The antibody Fv covered a mostly helical surface of its target, a metalloregulator ArsR/SmtB family transcription factor from Pseudomonadota. One side offered a loop flanked by glutamate and glutamines, and the other a helical face with small alanines set among charged and polar side chains.

Target sequence: MDMKQMEKNSAQAVTVLKAMANERRLQILCLLLETELSVGQLSQQLDLSQSALSQHLAWLRRDGLVDTRKEAQTVYYSLKSREVKALIAVLHQLYCE

Starting design: VH: QVQLQQSGAELVRPGTSVKISCKASGYNFAKSYMGWVKQRPGHGLEWIGDILPGVGATNYNEKFKGKATLTADTSSSTAYMQLSSLTSEDSAVYFCATGKLVLKYWGQGTTLTVSS VL: DIQMTQSSSSFSVSLGDRTTITCKASEDVYGVVAWFQQKPGNAPRLLISGFGKLQTGVPSRFSGSGSGKDYTLSITSLQTEDVATYYCQQSLVKPYTFGGGTKLEIK

Backbone model:
């Protein structure tokens, strides 16, 4: 692996880690670990306003941790990859059990 | 302490429906997934699906779509699984189980016998 | 769906011996594998959660290891109360899936 590829891989990892470095964003990611959820469902589960939640979801989406799926008039959020799921599962296992 | 108490054994005829209950205590029922597992003699364990009671979000194993319907009542902290169009293949012990990312706490099991 | 395969359905082990039970996933499950013990008439008991984490109240003679697709449950110094059926399970992707089970018997 050359130096340019190492720098690109490290930057991608740092972006994911920075996006996860927030208590509310970790809580969102933990809830999405098991299923997709809408903003309203996440808001109800976290007792967090939809406006505050949307700001966190925008960050997570921008940095590639979550994807969206539209069904009728509802937008559902899910974790983007198995790698993100595995990372969240490790953190959950170490600190939330 | 987390406890899951399931409804009693059922003996039913083919073609009917049954509803098995799982009453939970000792944790936040609305914010934790409740899963359901089927065990037939000699067939091991099969995950049926789960429900997040506070919002009603469900996940089903494709094998059980149309067979099982999962619901929950947060006011009574009780999860339900309805099994429809019963056949002898549905004869099994059914467990409810909960935990974060893992099925840590299990009910005692409900034996369903489908007999003509 | 991710299949979990336990190649041995049963085998006999002497008291006090070390034994291992293997489980192979059809896809990488990144260490998110649990192990359950079940005795006749009882619900499964969680022994090991993801990444080899031993559950409270489970004897330290049990351990879980593995990576990628290949996972093992180890029991050192087998005791009579360890006679049971053991299941692996992946919980990374729904539907969660179990191995077919491995029954331990005493020689």
């Amino acid at each position: 692996m050359d130096m340019k590829q190492m720098e690109k891989n490290s930057a991608q990892a740092v972006t994911v880690l920075k996006a996860m470095a927030n208590e509310r964003r970790l809580q969102i990611l933990c809830l999405l670990l098991e299923t997709e959820l809408s903003v309203g469902q996440l808001s109800q589960q976290l007792d967090l306003s939809q406006s505050a939640l949307s700001q966190h979801l925008a960050w997570l989406r921008r940095d590639g941790l979550v994807d969206t799926r539209k069904e009728a008039q509802t937008v559902y959020y899910s974790l983007k990859s198995r790698e993100v799921k595995a990372l969240i599962a490790v953190l959950h296992q170490l600190y939330c059990e | 302490q987390v406890q899951l108490q399931q409804s009693g054994a059922e003996l039913v005829r083919p073609g009917t429906s049954v509803k098995i209950s799982c009453k939970a205590s000792g944790y936040n029922f609305a914010k934790s997934y409740m899963g359901w597992v089927k065990q037939r003699p000699g067939h091991g364990l099969e995950w049926i699906g789960d429900i997040l009671p506070g919002v009603g979000a469900t996940n089903y194993n494709e094998k059980f779509k149309g067979k099982a319907t999962l619901t929950a009542d947060t006011s009574s902290s009780t999860a339900y699984m309805q099994l429809s169009s019963l056949t002898s293949e549905d004869s099994a012990v059914y467990f409810c189980a909960t935990g974060k990312l893992v099925l840590k706490y299990w009910g005692q099991g409900t034996t369903l016998t489908v007999s003509s | 769906d991710i299949q979990m395969t336990q190649s041995s359905s049963s085998f006999s082990v002497s008291l006090g011996d070390r034994t291992t039970i293997t489980c192979k996933a059809s896809e990488d499950v990144y260490g998110v594998v649990a192990w359950f013990q079940q005795k006749p008439g009882n619900a499964p008991r969680l022994l090991i959660s993801g990444f080899g984490k031993l559950q409270t109240g489970v004897p330290s003679r049990f351990s879980g290891s593995g990576s990628g697709k290949d996972y093992t449950l180890s029991i050192t110094s087998l005791q009579t109360e360890d006679v049971a059926t053991y299941y692996c399970q992946q919980s990374l992707v729904k539907p969660y899936t179990f191995g077919g089970g491995t029954k331990l018997e005493i020689k």

Nothing here was measured: the structures were computed, and every binding outcome was inferred from them. Numbering is sequential along each chain rather than by an antibody scheme.

## Light-chain E27Q

Against the running best, initially the starting design, light-chain E27Q tied on predicted binding. This CDR-L1 glutamate had formed a salt bridge with target R82, whereas glutamine hydrogen-bonded to the arginine and rested against it. The charge therefore seemed dispensable, and the starting design stayed in place.

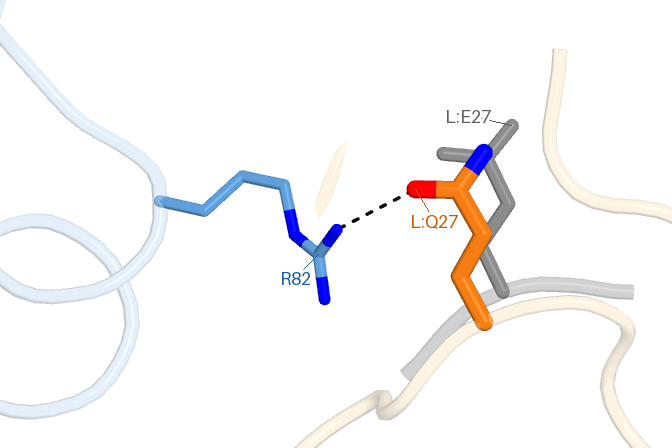
Light-chain E27Q beside target R82, with the old side chain gray, the new one orange and the target residue blue. Here and below, any dashes link polar atoms that lie close in one sampled model; the text goes by what most predictions agree on, which may be fewer bonds.

## Light-chain F51W

Light-chain F51W gave predicted affinity parity and was not kept. Both rings, in CDR-L2, lay against target A89, V90 and Q93, so the larger one found no new partner.

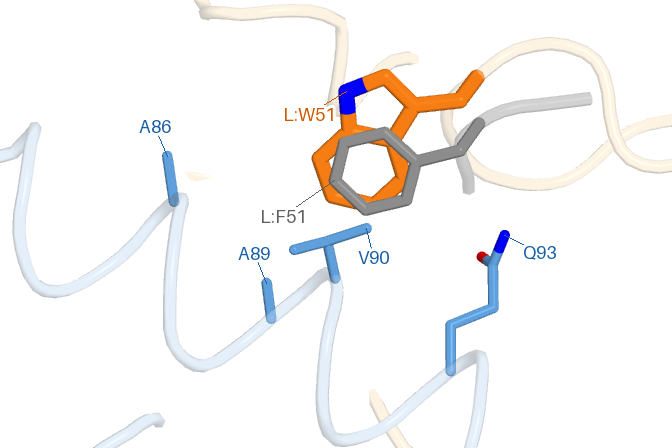
Light-chain F51W with target A86, A89, V90 and Q93.

## Light-chain Y30F

It seemed that light-chain Y30F left modelled affinity where it was. Removing the hydroxyl cost this CDR-L1 residue its hydrogen bond to target E83, while the ring still met target E83 and A86. That bond apparently added little, and the mutant was set aside.

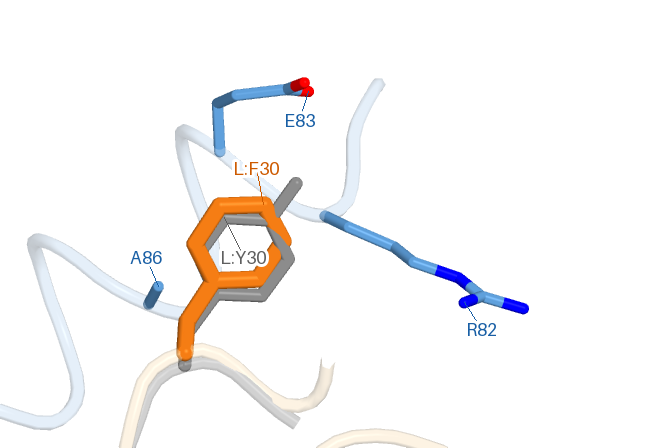
Light-chain Y30F with target R82, E83 and A86.

## Light-chain S49A

The light-chain S49A mutant brought no predicted gain or loss and was not adopted. The framework serine had hydrogen-bonded to target Q93, which alanine only grazed. Such bonds can be worth little when water is an equally good partner.

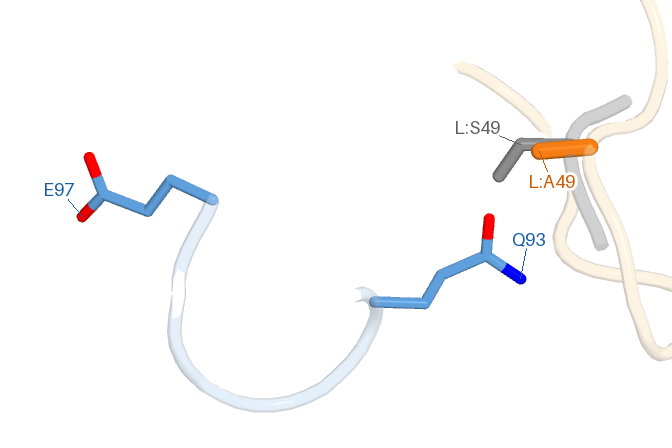
Light-chain S49A with target Q93 and E97.

## Heavy-chain G54S

With heavy-chain G54S built in, the Fv was predicted to be an unchanged partner. Serine preserved this CDR-H2 position's backbone hydrogen bond to target Q44 and added a bond to target Q45. The extra polar contact brought no evident benefit, and glycine stayed.

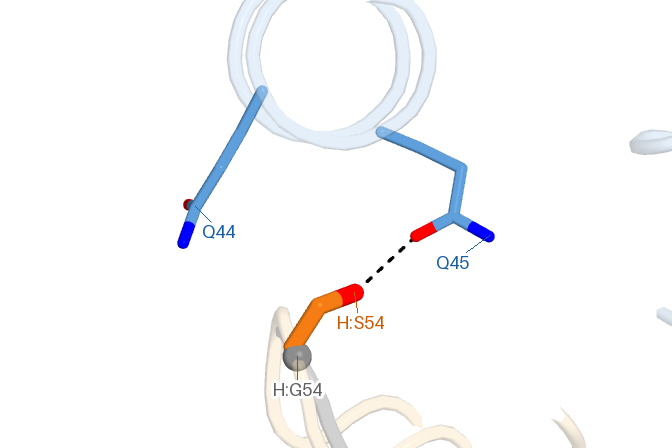
Heavy-chain G54S with target Q44 and Q45.

## Light-chain Y96L

Against the running best, light-chain Y96L came out level on computed binding. The CDR-L3 tyrosine had hydrogen-bonded to target E34, while leucine made no lasting contact. Light-chain V32 gained contact with target A89 as light-chain V93 lost target R82, and the changes may have balanced. The starting design still stood.

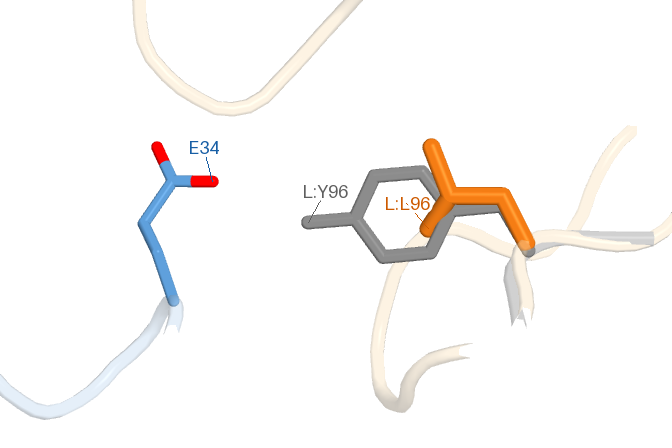
Light-chain Y96L with target E34.

## Light-chain Y30K

Light-chain Y30K gave a predicted affinity gain and became the running best. Lysine still lay along target E83 and A86, but replaced the hydrogen bond to E83 with a salt bridge. Since phenylalanine had merely tied here, positive charge was the likely advantage. Heavy-chain K100 may also have helped, gaining a hydrogen bond to the backbone of target C30 and contacts with target L33 and E34.

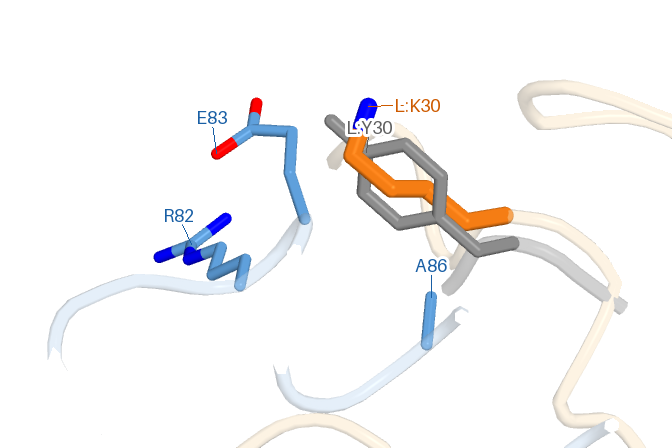
Light-chain Y30K with target R82, E83 and A86.

## Heavy-chain K31Y, K100R and L101W

It appeared that heavy-chain K31Y, K100R and L101W together left predicted affinity lower. In CDR-H1, tyrosine leaned on target Q45 but gave up lysine's bond to that residue's backbone and its salt bridge with target D47. In CDR-H3, arginine hydrogen-bonded to target H92 but lost target C30, L33 and E34. The neighbouring tryptophan reached target Q93, but the position's backbone bond to target E34 disappeared.

Lost polar contacts plausibly outweighed the new ones, though no single mutation could be blamed. All three were discarded.

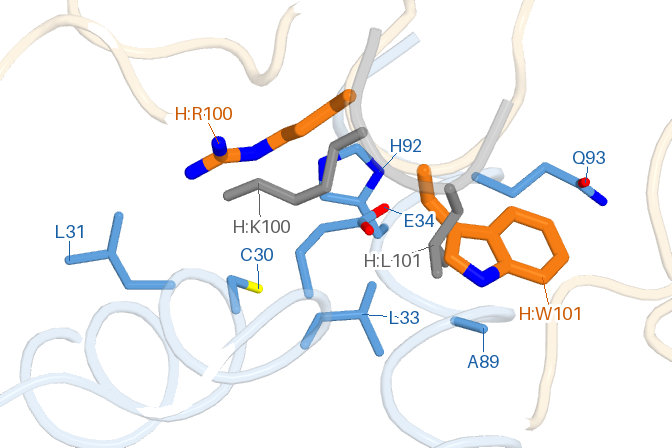
Heavy-chain L101W and K100R with target C30, L33, E34, A89, H92 and Q93.

## Heavy-chain V55M

The heavy-chain V55M mutant was dropped, as it was predicted to bind worse. The CDR-H2 valine had nestled against target Q41, Q44 and Q45, and methionine exchanged Q44 for target L37. Nearby, heavy-chain G54 lost its backbone bond to target Q44 and heavy-chain L52 lost target Q45, suggesting that the longer side chain unsettled the loop.

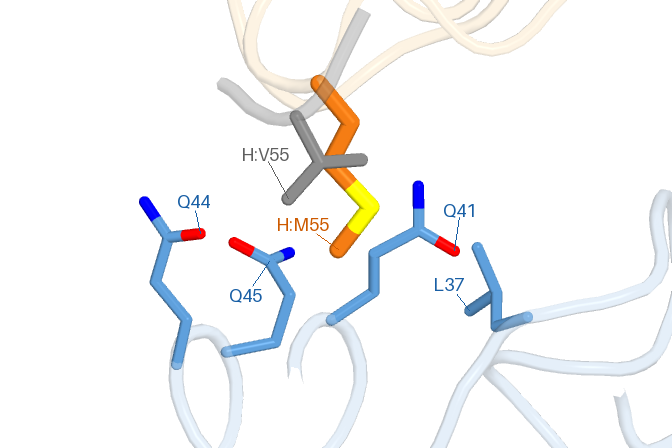
Heavy-chain V55M with target L37, Q41, Q44 and Q45.

## Light-chain K53Y, L92Q and K94N

With light-chain K53Y, L92Q and K94N built in, the Fv was predicted to be a far looser partner. Beforehand, light-chain K53 in CDR-L2 had bonded to the backbone of target Q93. In CDR-L3, light-chain L92 had covered target R82, K85 and A86, and light-chain K94 had held target E34 by a salt bridge and a bond to its backbone.

The mutant could not be placed reliably on the target, so its contacts were unknown, and it was rejected. Losing a nonpolar contact and a charge pair together was one possible cause.

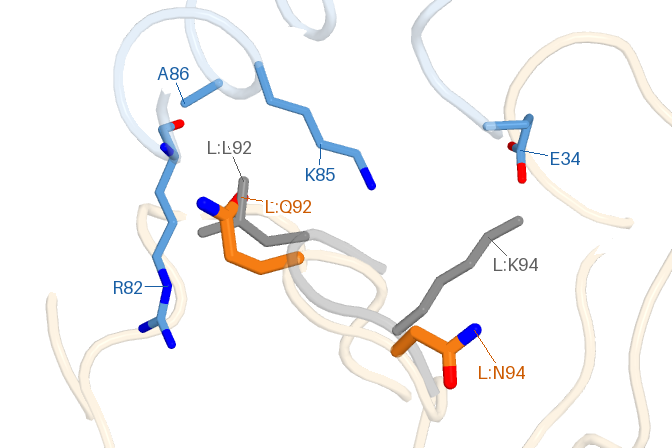
Light-chain L92Q and K94N, laid onto the earlier design's pose, with target E34, R82, K85 and A86.

## Light-chain K53Y

Against the running best, light-chain K53Y alone tied on predicted binding and was not kept. Tyrosine stayed against target Q93 without bonding to its backbone. This suggested that the preceding large loss involved light-chain L92Q, K94N or the combination of mutations.

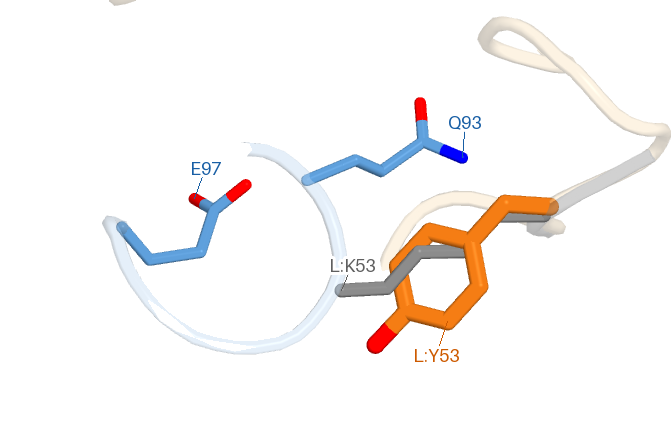
Light-chain K53Y with target Q93 and E97.

## Light-chain Y96F

Light-chain Y96F gave a predicted affinity loss, so tyrosine stayed. Without its hydroxyl, the ring lost the hydrogen bond to target E34 and scarcely reached it, while heavy-chain K100 lost its hold on target C30, L33 and E34. Yet leucine had given up the same bond harmlessly in the starting design, and light-chain K53Y had tied despite the same heavy-chain losses. The contacts thus did not fully explain the result.

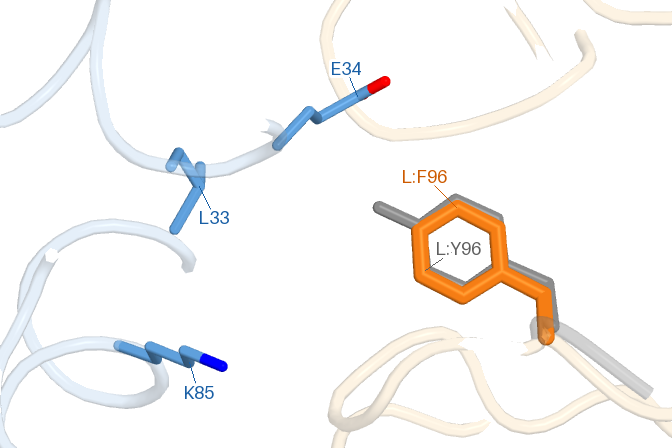
Light-chain Y96F with target L33, E34 and K85.

## Heavy-chain A57V with light-chain V32L and G52N

It seemed that heavy-chain A57V with light-chain V32L and G52N left modelled affinity higher, and all three joined the running best. In CDR-L1, valine had touched only target A86, whereas leucine spanned target K85, A86 and A89. Light-chain S91 gained a backbone bond to target K85, although light-chain F51 lost target A89 and V90.

The new CDR-H2 valine, like alanine before it, only brushed target T35, L37 and Q41. The CDR-L2 asparagine just reached target Q93, where glycine had made no stable contact. Better filling by leucine was a plausible explanation, but no mutant isolated it.

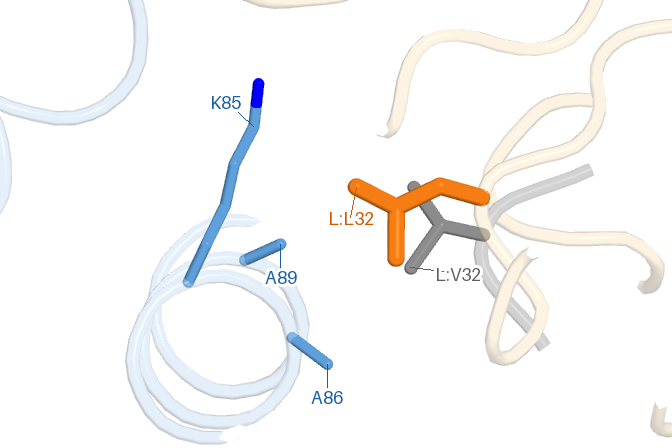
Light-chain V32L with target K85, A86 and A89.

## Heavy-chain Y33Q

The heavy-chain Y33Q mutant was a keeper, predicted to bind better than the running best. The CDR-H1 tyrosine had pressed against target E34 and T35, and glutamine retained only E34. However, heavy-chain V57 now settled onto target T35 and L37, and heavy-chain L52 also reached target L37. Removing the bulky ring may have let CDR-H2 sit closer, outweighing a lost bond between light-chain Y96 and target K85.

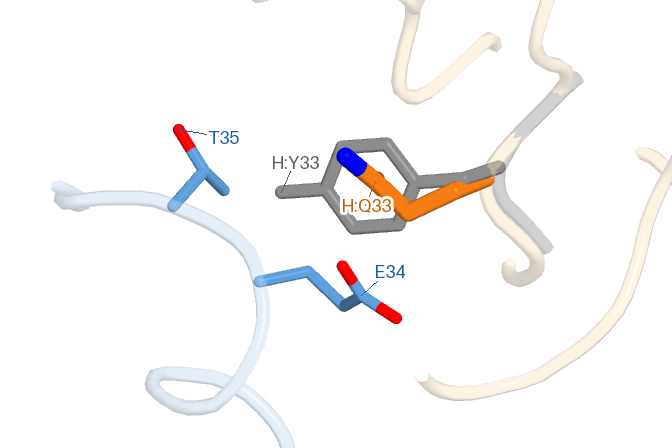
Heavy-chain Y33Q with target E34 and T35.

## Heavy-chain G56S

With heavy-chain G56S added, the Fv was expected to be neither a tighter nor a looser partner. Neither glycine nor serine at this CDR-H2 position consistently touched the target, and the running best stood.

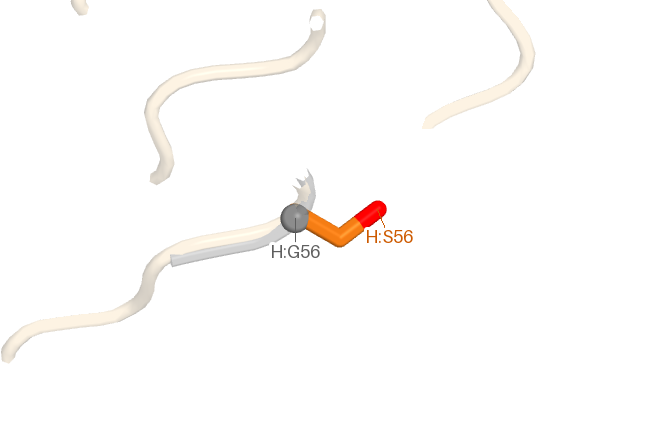
Heavy-chain G56S, with no target residue close enough to be drawn.

## What the predictions favored

The overall best carried heavy-chain Y33Q and A57V with light-chain Y30K, V32L and G52N. It was predicted to bind far better than the start, with a confidently modelled interface.

Final design: VH: QVQLQQSGAELVRPGTSVKISCKASGYNFAKSQMGWVKQRPGHGLEWIGDILPGVGVTNYNEKFKGKATLTADTSSSTAYMQLSSLTSEDSAVYFCATGKLVLKYWGQGTTLTVSS VL: DIQMTQSSSSFSVSLGDRTTITCKASEDVKGLVAWFQQKPGNAPRLLISGFNKLQTGVPSRFSGSGSGKDYTLSITSLQTEDVATYYCQQSLVKPYTFGGGTKLEIK

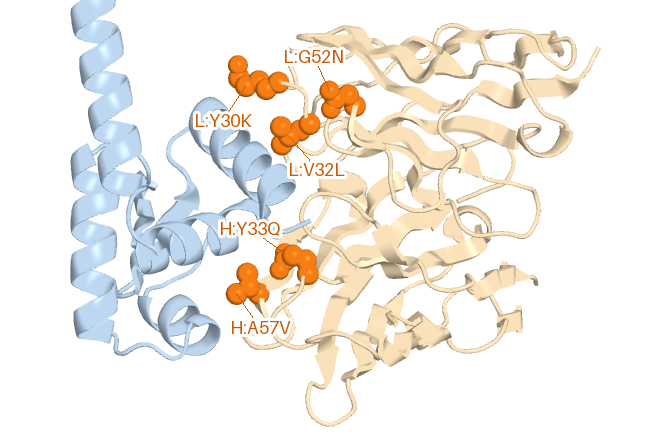
The whole final complex, with the target pale blue, the binder pale orange and the side chains that differ from the start as orange spheres.

On the helical face, the predictions favored lysine at light-chain 30, opposite target E83. Leucines at light-chain 32 and 92 and heavy-chain 101 covered the stretch from target R82 to A89, though none was tested alone. Around target E34, the favored design held light-chain K94 for charge pairing, light-chain Y96 for hydrogen bonding, and glutamine rather than tyrosine at heavy-chain 33. Compact valines at heavy-chain 55 and 57 fitted the surface from target T35 to Q45, while lysines at heavy-chain 31 and 100 reached target D47 and the backbone of target C30, respectively.

Adding or removing a peripheral hydrogen bond generally changed little. The predictions argued against methionine at heavy-chain 55, phenylalanine at light-chain 96, enlarging heavy-chain 31, 100 and 101 together, and above all the combination that replaced light-chain L92 and K94 with neutral polar side chains.